# Reading a minibinder's interface with a lipocalin-like protein

The target is a lipocalin-like domain-containing protein from Flavobacteriaceae: MRKIFIVSLLLALVTSCKPTIDTKSQVGLKGNWKITNVSYPGAEYFKATSFQIADSKCFIGSTWSFVSNNNKGTMALTQCTDFQSDIVWSITPEKEFTLKFIGEDAKARKVTQGYRMRVANQSANSFQLIDKINVGGNTADIVYQFERTN

The starting binder has 67 residues: DLLKIEIKETAKFADAYIKENKDKLEEGKLKVLKMIFKYLKNEPDKVKRKDLEQDIYFVDTVVAENQ

In silico complex, binder last:
């Protein structure tokens, strides 16, 4: 009776420790990247802001760096405005990309919330982030195409 | 409530802008302006601040491009 109870308790503790991140997907994003395109599939007439920072198209050409072992990184715009920031990011087992801007430019613009996007089409040298936005009560996707620059 | 005031003012502006400019607007932009107006008018209690900010951004951008 006691030995069975102790073994059951130990098994419950082991099985209750499920990961909240997808380590393999996160290692795959390690390094330097550029957004090469921003699109609105099926809604090409849309105009939207991204991350409360700038027009979504301003992120074309932006540079991103991801450090997978500490979930840190950086980004910088290359057009429209002088914005750059340290970031915190992760990928869940469900392929949800989480992002926060933690640098001084983000504080000055009051960009204090986290963002959740879907990771899609991940390979060694490319991936997409897909954000859902609401315009006039209808959802649309913003697709960010990332290409590795190293 | 500041959010509800902003929703009302945005809906009022969109309605007036549509009426004055509908013949000069691209079909896709006009469709979205009408969606924004109807949503803000009919469903104000469902509107979150970040959704309103995107709606305002769309309206302001269309106005700037149409000038």
């Amino acid at each position: 009776m006691r030995k069975i109870f102790i073994v059951s308790l130990l098994l419950a503790l082991v099985t209750s420790c499920k990961p909240t991140i997808d380590t393999k997907s996160q290692v795959g994003l390690k390094g330097n990247w550029k957004i090469t395109n921003v699109s609105y599939p099926g809604a090409e007439y849309f105009k939207a802001t991204s991350f409360q920072i700038a027009d979504s198209k301003c992120f074309i050409g932006s540079t991103w760096s991801f450090v997978s072992n500490n979930n840190k990184g950086t980004m910088a715009l290359t057009q429209c405005t002088d914005f750059q920031s340290d970031i915190v990011w992760s990928i869940t087992p469900e392929k949800e990309f989480t992002l926060k801007f933690i640098g001084e430019d983000a504080k000055a613009r009051k960009v204090t919330q986290g963002y959740r996007m879907r990771v899609a089409n991940q390979s060694a040298n490319s991936f997409q982030l897909i954000d859902k936005i609401n315009v006039g009560g209808n959802t649309a996707d913003i697709v960010y195409q990332f290409e590795r620059t190293n | 409530d500041l959010l509800k005031i902003e929703i009302k003012e945005t809906a009022k502006f969109a309605d007036a802008y549509i009426k004055e400019n509908k013949d000069k607007l691209e079909e896709g932009k006009l469709k979205v302006l009408k969606m924004i107006f109807k949503y803000l008018k009919n469903e104000p209690d469902k509107v979150k601040r970040k959704d309103l900010e995107q709606d305002i951004y769309f309206v302001d951008t269309v106005v700037a491009e149409n000038q």

The site has two main parts. One is a target loop running from Tyr45 to Thr49, with the target's Asp55 nearby. The other spans the target's Asn134 to Asn138, where Gly136 and Gly137 form a turn between strands. The binder faces both with helices 2 and 3.

All structures and binding changes here are computed, and none is confirmed by measurement. Each mutant is built on the best design so far, the current lead, and compared with it.

## V62Y

V62Y is predicted to weaken affinity. Neither valine nor tyrosine at this helix 3 position holds a steady contact with the target. Binder Met35 gains packing on target Phe46, but binder Glu65 loses its salt bridge to target Lys47, which may be the cost.

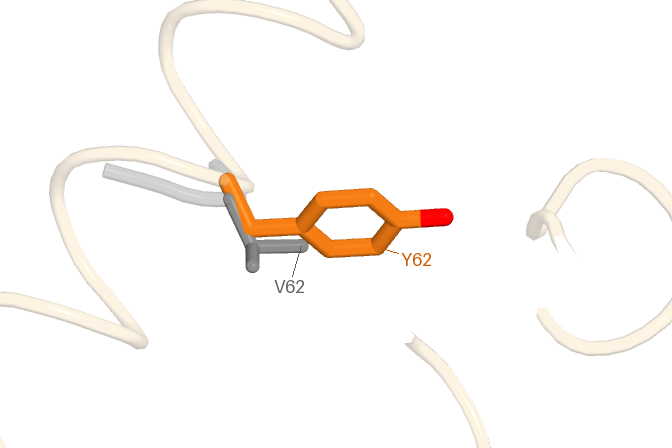
V62Y, with no target residue near enough to draw; close-ups show the old side chain in gray, the new in orange and target residues in blue. In every panel, a dashed line is a polar contact in that particular model; the text follows the consensus of the predictions, so the two can differ.

## D55T

The computed effect of D55T on binding is unfavorable. The binder's Asp55, in helix 3, hydrogen-bonds to the backbone of target Gly136. Threonine keeps that bond and adds packing there, while binder Phe58 gains target Val135 and binder Val32 loses target Phe46. A neutral hydroxyl may be a poorer partner for this backbone than a carboxylate.

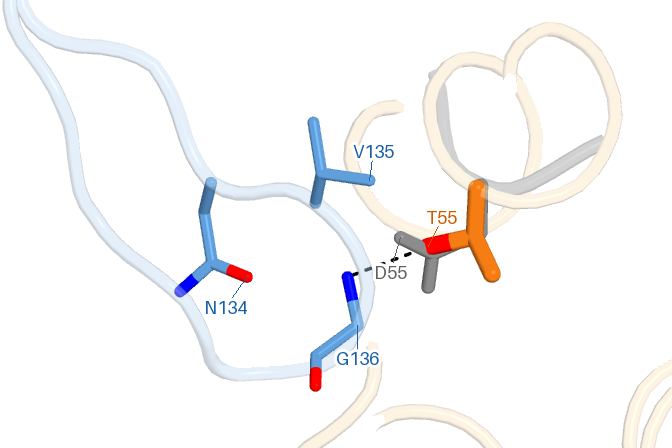
D55T beside target Asn134, Val135 and Gly136.

## I36A

In the predictions, I36A seems to hurt badly. Ile36, in binder helix 2, rests against target Val135 and Gly136. With alanine, no reliable bound arrangement emerges. A lone methyl group probably cannot cover this nonpolar patch.

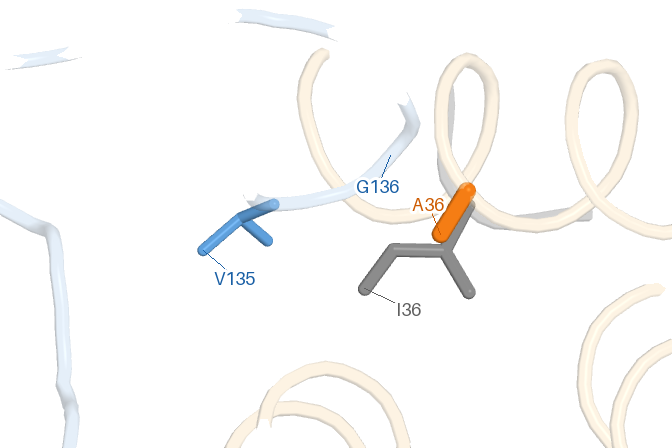
I36A next to target Val135 and Gly136.

## D51N

D51N is expected to weaken affinity sharply. Asp51, in binder helix 3, lies against target Asn134, and the mutant cannot be placed on the target with confidence. Asparagine is nearly the same size, so the lost charge is the likelier cause.

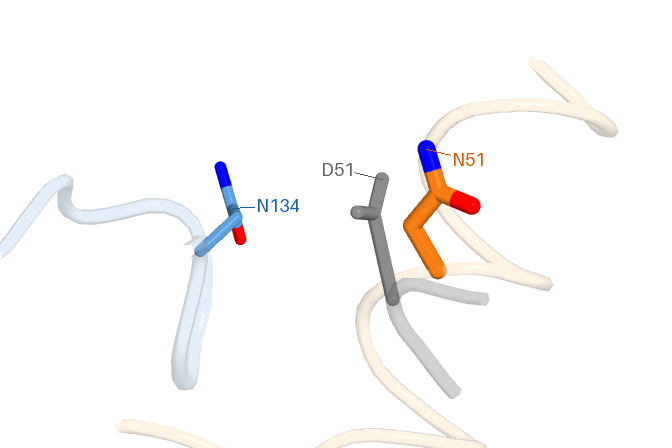
D51N overlaid on the earlier design's pose, near target Asn134.

## T61S

For T61S, the modelled effect on binding is favorable. Serine lacks threonine's methyl group, yet both pack against target Lys47 from helix 3, so the contacts do not explain the gain. This mutant becomes the current lead.

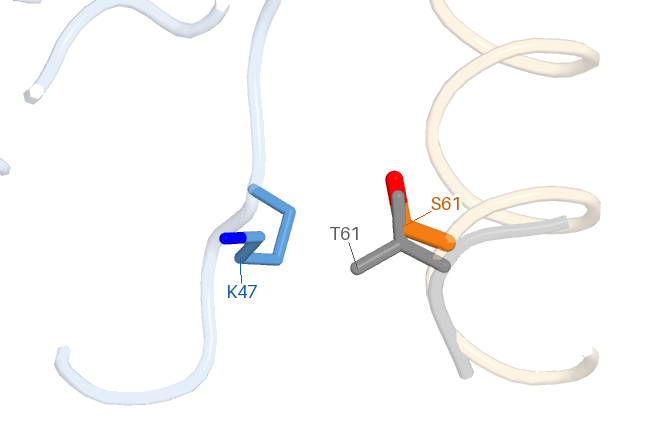
T61S alongside target Lys47.

## E26F

E26F seems to hurt predicted binding severely. In the current lead, Glu26 reaches from a binder loop to lie against target Tyr45. Phenylalanine might in principle stack on that ring, but the complex loses any dependable pose. A rigid, nonpolar side chain may fit this loop poorly.

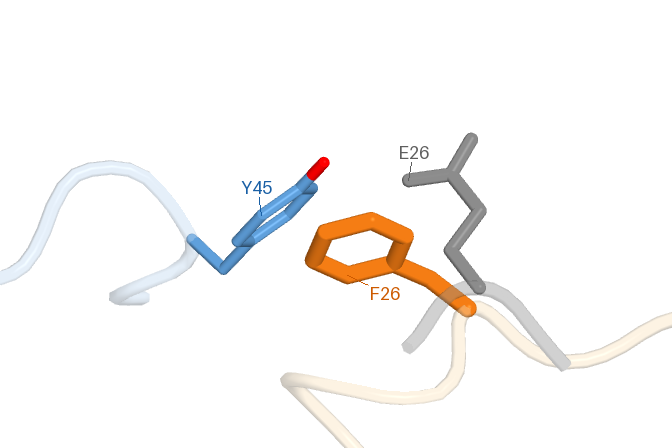
E26F superimposed on the earlier design's pose, by target Tyr45.

## E53L

E53L greatly weakens computed affinity. Glu53, in binder helix 3, only grazes target Gln52, yet the leucine mutant has no convincing bound structure. So light a contact does not account for so large a loss.

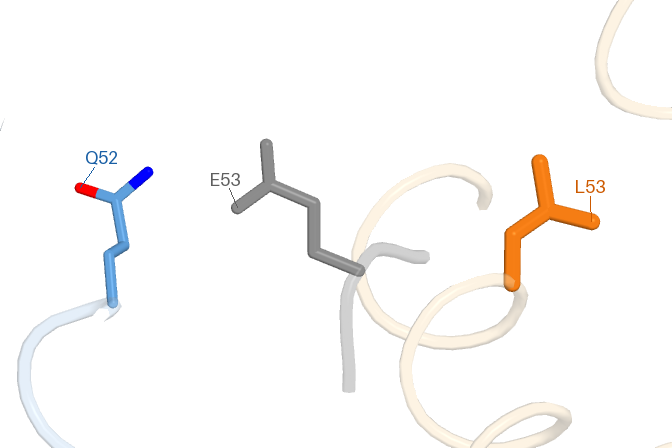
E53L placed on the earlier design's pose, with target Gln52.

## D55A

The predicted effect of D55A is unfavorable. Alanine gives up the hydrogen bond to the target's Gly136 backbone and makes no lasting contact. Binder Ile36 also loses target Val135, although binder Gln54 gains packing on target Ala48 and a hydrogen bond to target Thr49. Since threonine also falls short, the carboxylate itself appears useful.

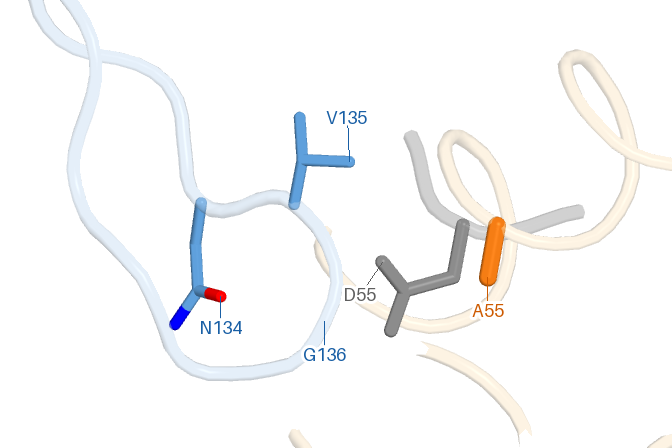
D55A facing target Asn134, Val135 and Gly136.

## D51Q

As modelled, D51Q seems to hurt a great deal. Where the binder's aspartate meets target Asn134, glutamine leaves no trustworthy pose. Amides of two lengths give the same result, which points to the negative charge, though no salt bridge to the target explains that preference.

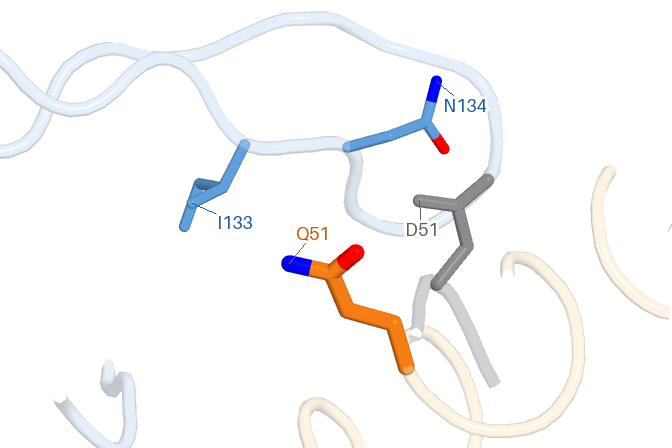
D51Q set on the earlier design's pose, near target Ile133 and Asn134.

## Y57W

Y57W is predicted to weaken affinity markedly. From helix 3, binder Tyr57 packs against the target's Lys47, Ala48, Thr49 and Asp55, and hydrogen-bonds to that aspartate. Tryptophan keeps most of the packing but loses Lys47 and the hydrogen bond. The site seems to need a ring with a hydroxyl at its tip, which tryptophan lacks.

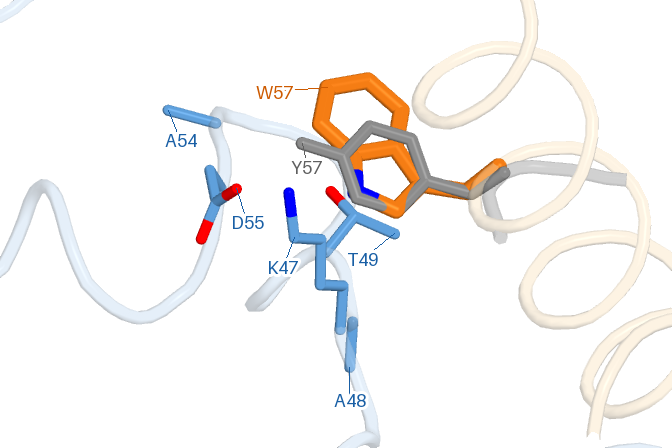
Y57W among target Lys47, Ala48, Thr49, Ala54 and Asp55.

## F58V

The expected effect of F58V on binding is favorable. Phe58, in binder helix 3, packs on target Phe46 and Lys47, whereas valine just brushes target Tyr45, Lys47 and Val135.

Around it, binder Lys31 forms a salt bridge with target Glu44, and binder Met35 gains target Val135 and Gly136, while binder Ile36 loses its packing on that valine. Removing the ring may let helix 2 settle differently, so a smaller residue could help through its neighbors. The current lead is now T61S/F58V.

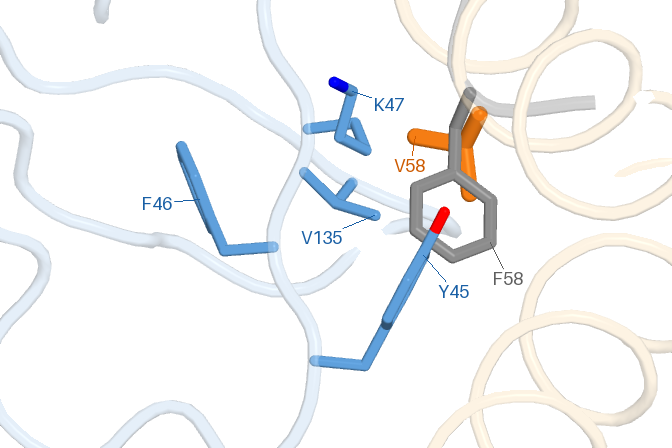
F58V with target Tyr45, Phe46, Lys47 and Val135.

## M35H

M35H seems to hurt in the calculations. Met35, in binder helix 2, lies across target Val135, Gly136 and Asn138, while histidine only skims the last two. A flexible, nonpolar chain probably follows this turn better than a stiff, polar ring.

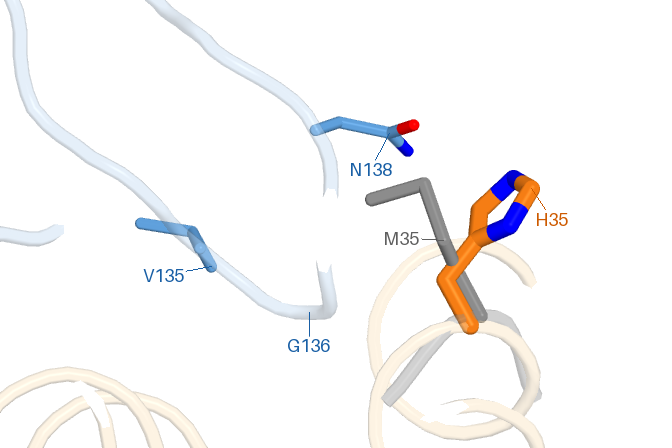
M35H opposite target Val135, Gly136 and Asn138.

## K29I

K29I strongly weakens modelled affinity. Lys29, in binder helix 2, packs against target Tyr45, and the isoleucine mutant finds no credible pose. Lysine offers a long, flexible chain and a positive charge, either of which could suit an aromatic ring, and isoleucine has neither.

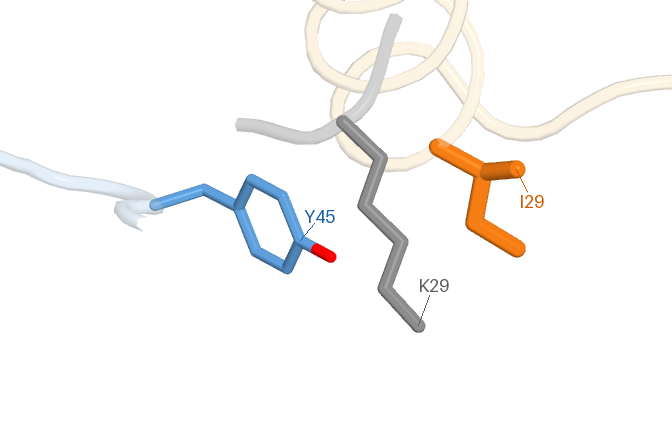
K29I overlaid on the earlier design's pose, beside target Tyr45.

## Y57I

The computed effect of Y57I is highly unfavorable. Tyrosine's packing on the target's Lys47, Ala48 and Asp55 disappears along with its hydrogen bond, leaving a faint touch on target Thr49. Binder Gln54 also loses target Ala48, and new packing of binder Ile36 and Val58 on target Val135 does not compensate. As with tryptophan, the missing phenol is the likely reason.

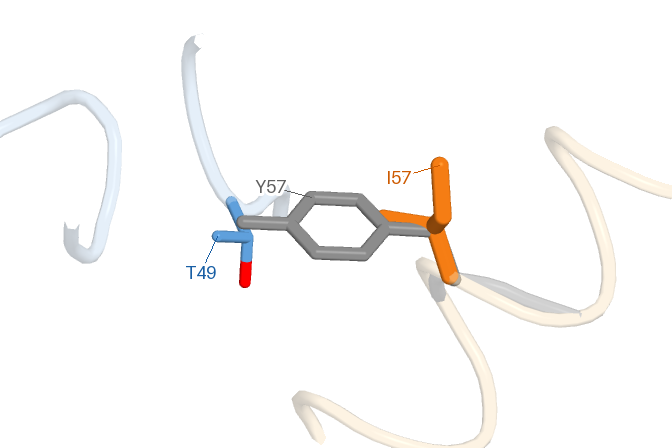
Y57I near target Thr49, with the old binder superimposed on the new pose.

## I36T

I36T seems to hurt predicted binding heavily. In the current lead, binder Ile36 touches target Val135 and Gly136 only lightly. Threonine retains just the glycine contact, and binder Met35 loses its packing on both. Together with the alanine mutant, this suggests that nonpolar bulk here supports the surrounding interface.

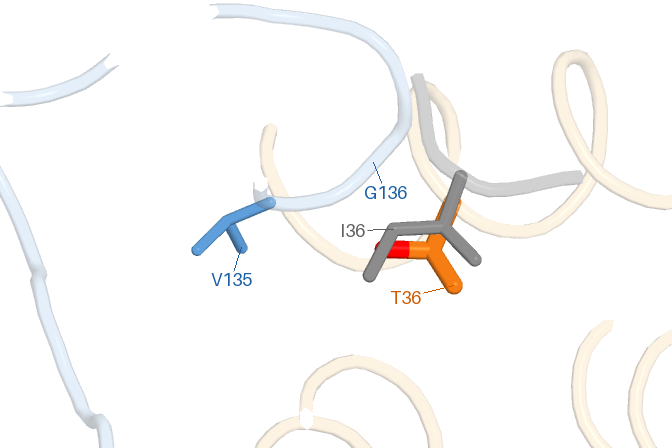
I36T by target Val135 and Gly136.

## E9R

E9R is expected to leave affinity about as it is. Neither side chain at this helix 1 position makes sustained contact with the target, which probably explains why reversing the charge matters little. The current lead keeps Glu9.

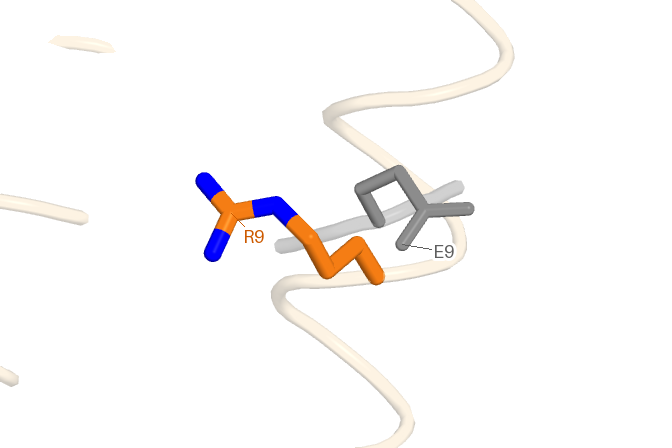
E9R, with no target residue close enough to show.

## V62Y

On the current lead, the predicted effect of V62Y is favorable. Binder Val62 now packs on target Tyr45, and tyrosine instead hydrogen-bonds to that residue's backbone and lies against target Lys47. Binder Glu26 gains target Tyr45, and binder Val32 and Met35 gain target Phe46. In exchange, Val32 leaves target Tyr45, Met35 leaves target Val135, and binder Lys31 loses its salt bridge.

The same change was unfavorable in the starting design, where the tyrosine made no steady contact. Removing Phe58, one helical turn away, may have made room, although T61S also separates the two backgrounds. V62Y joins the current lead.

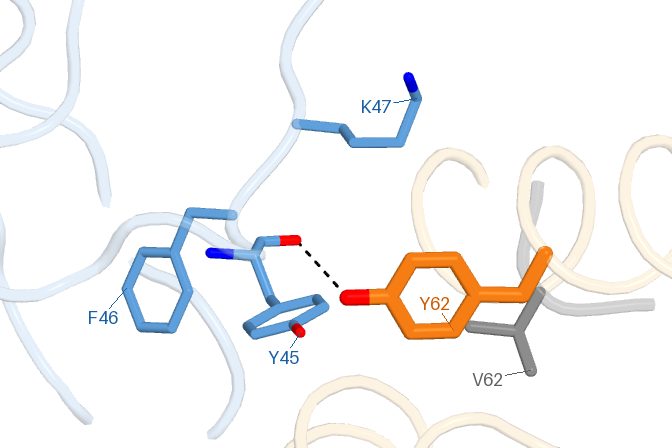
V62Y alongside target Tyr45, Phe46 and Lys47.

## K29L

In the models, K29L seems to hurt greatly. Leucine packs on target Tyr45 as lysine does, so the contacts leave the loss unexplained. With isoleucine also faring poorly, lysine's charge or reach appears to matter.

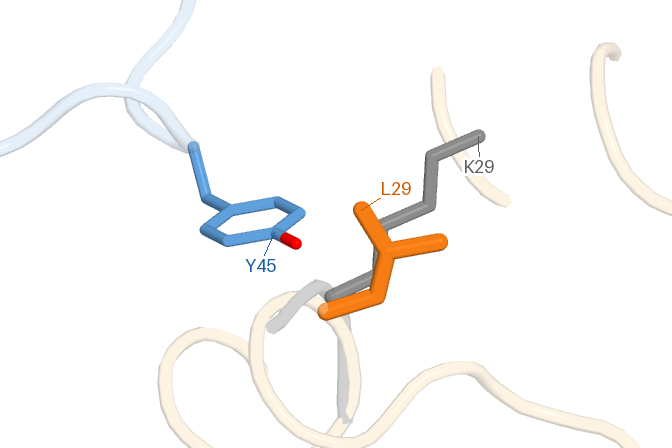
K29L next to target Tyr45.

## E26Q

E26Q leaves computed affinity essentially unchanged. Glutamine has glutamate's shape and keeps the packing on target Tyr45. The charge therefore looks dispensable, and the earlier loss with phenylalanine more likely reflects shape or polarity. Glu26 stays.

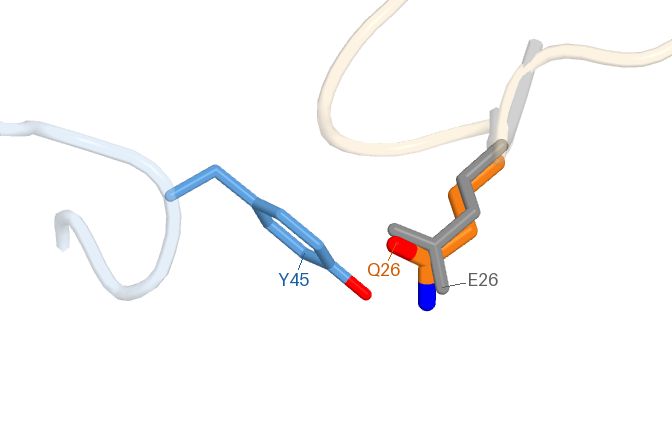
E26Q beside target Tyr45.

## The resulting design

The best design overall carries F58V/T61S/V62Y: DLLKIEIKETAKFADAYIKENKDKLEEGKLKVLKMIFKYLKNEPDKVKRKDLEQDIYVVDSYVAENQ

It is predicted to bind far better than the starting design, and its interface is modelled with confidence.

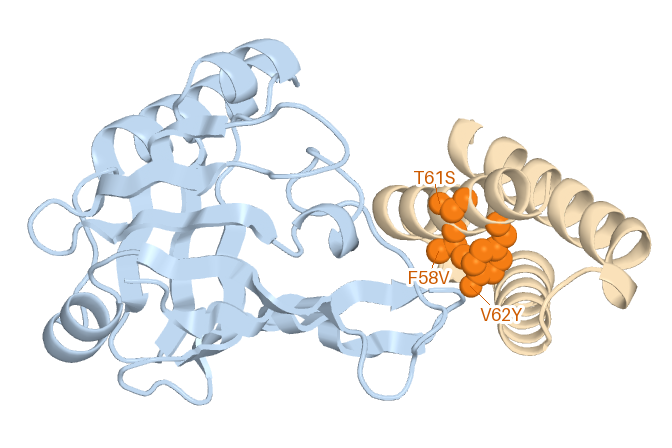
The whole final complex, with the target in pale blue, the binder in pale orange and side chains that differ from the start as orange spheres.

## What the target wants

At the target's Tyr45 loop, the predictions favor binder Tyr57, whose hydroxyl reaches the target's Asp55. They also favor small residues at binder positions 58 and 61 and, in that setting, Tyr62 bonding to the target's Tyr45 backbone. Binder Glu65 pairs with target Lys47, Gln54 bonds to its backbone, and Val32 covers target Phe46. Against the target's Tyr45, they prefer lysine at binder position 29 and glutamate or glutamine at 26.

At the target's glycine turn, the predictions favor nonpolar cover from binder Met35 and Ile36, with Tyr39 alongside, and the binder's Asp55 bonding to the Gly136 backbone. Binder Asp51 and Glu53 are worth keeping, although neither is among the final design's main contacts.

The changes to avoid, by these predictions, are replacing binder Tyr57, shrinking Ile36, putting histidine at 35, neutralizing Asp51 or the binder's Asp55, and placing hydrophobic residues at 26, 29 or 53.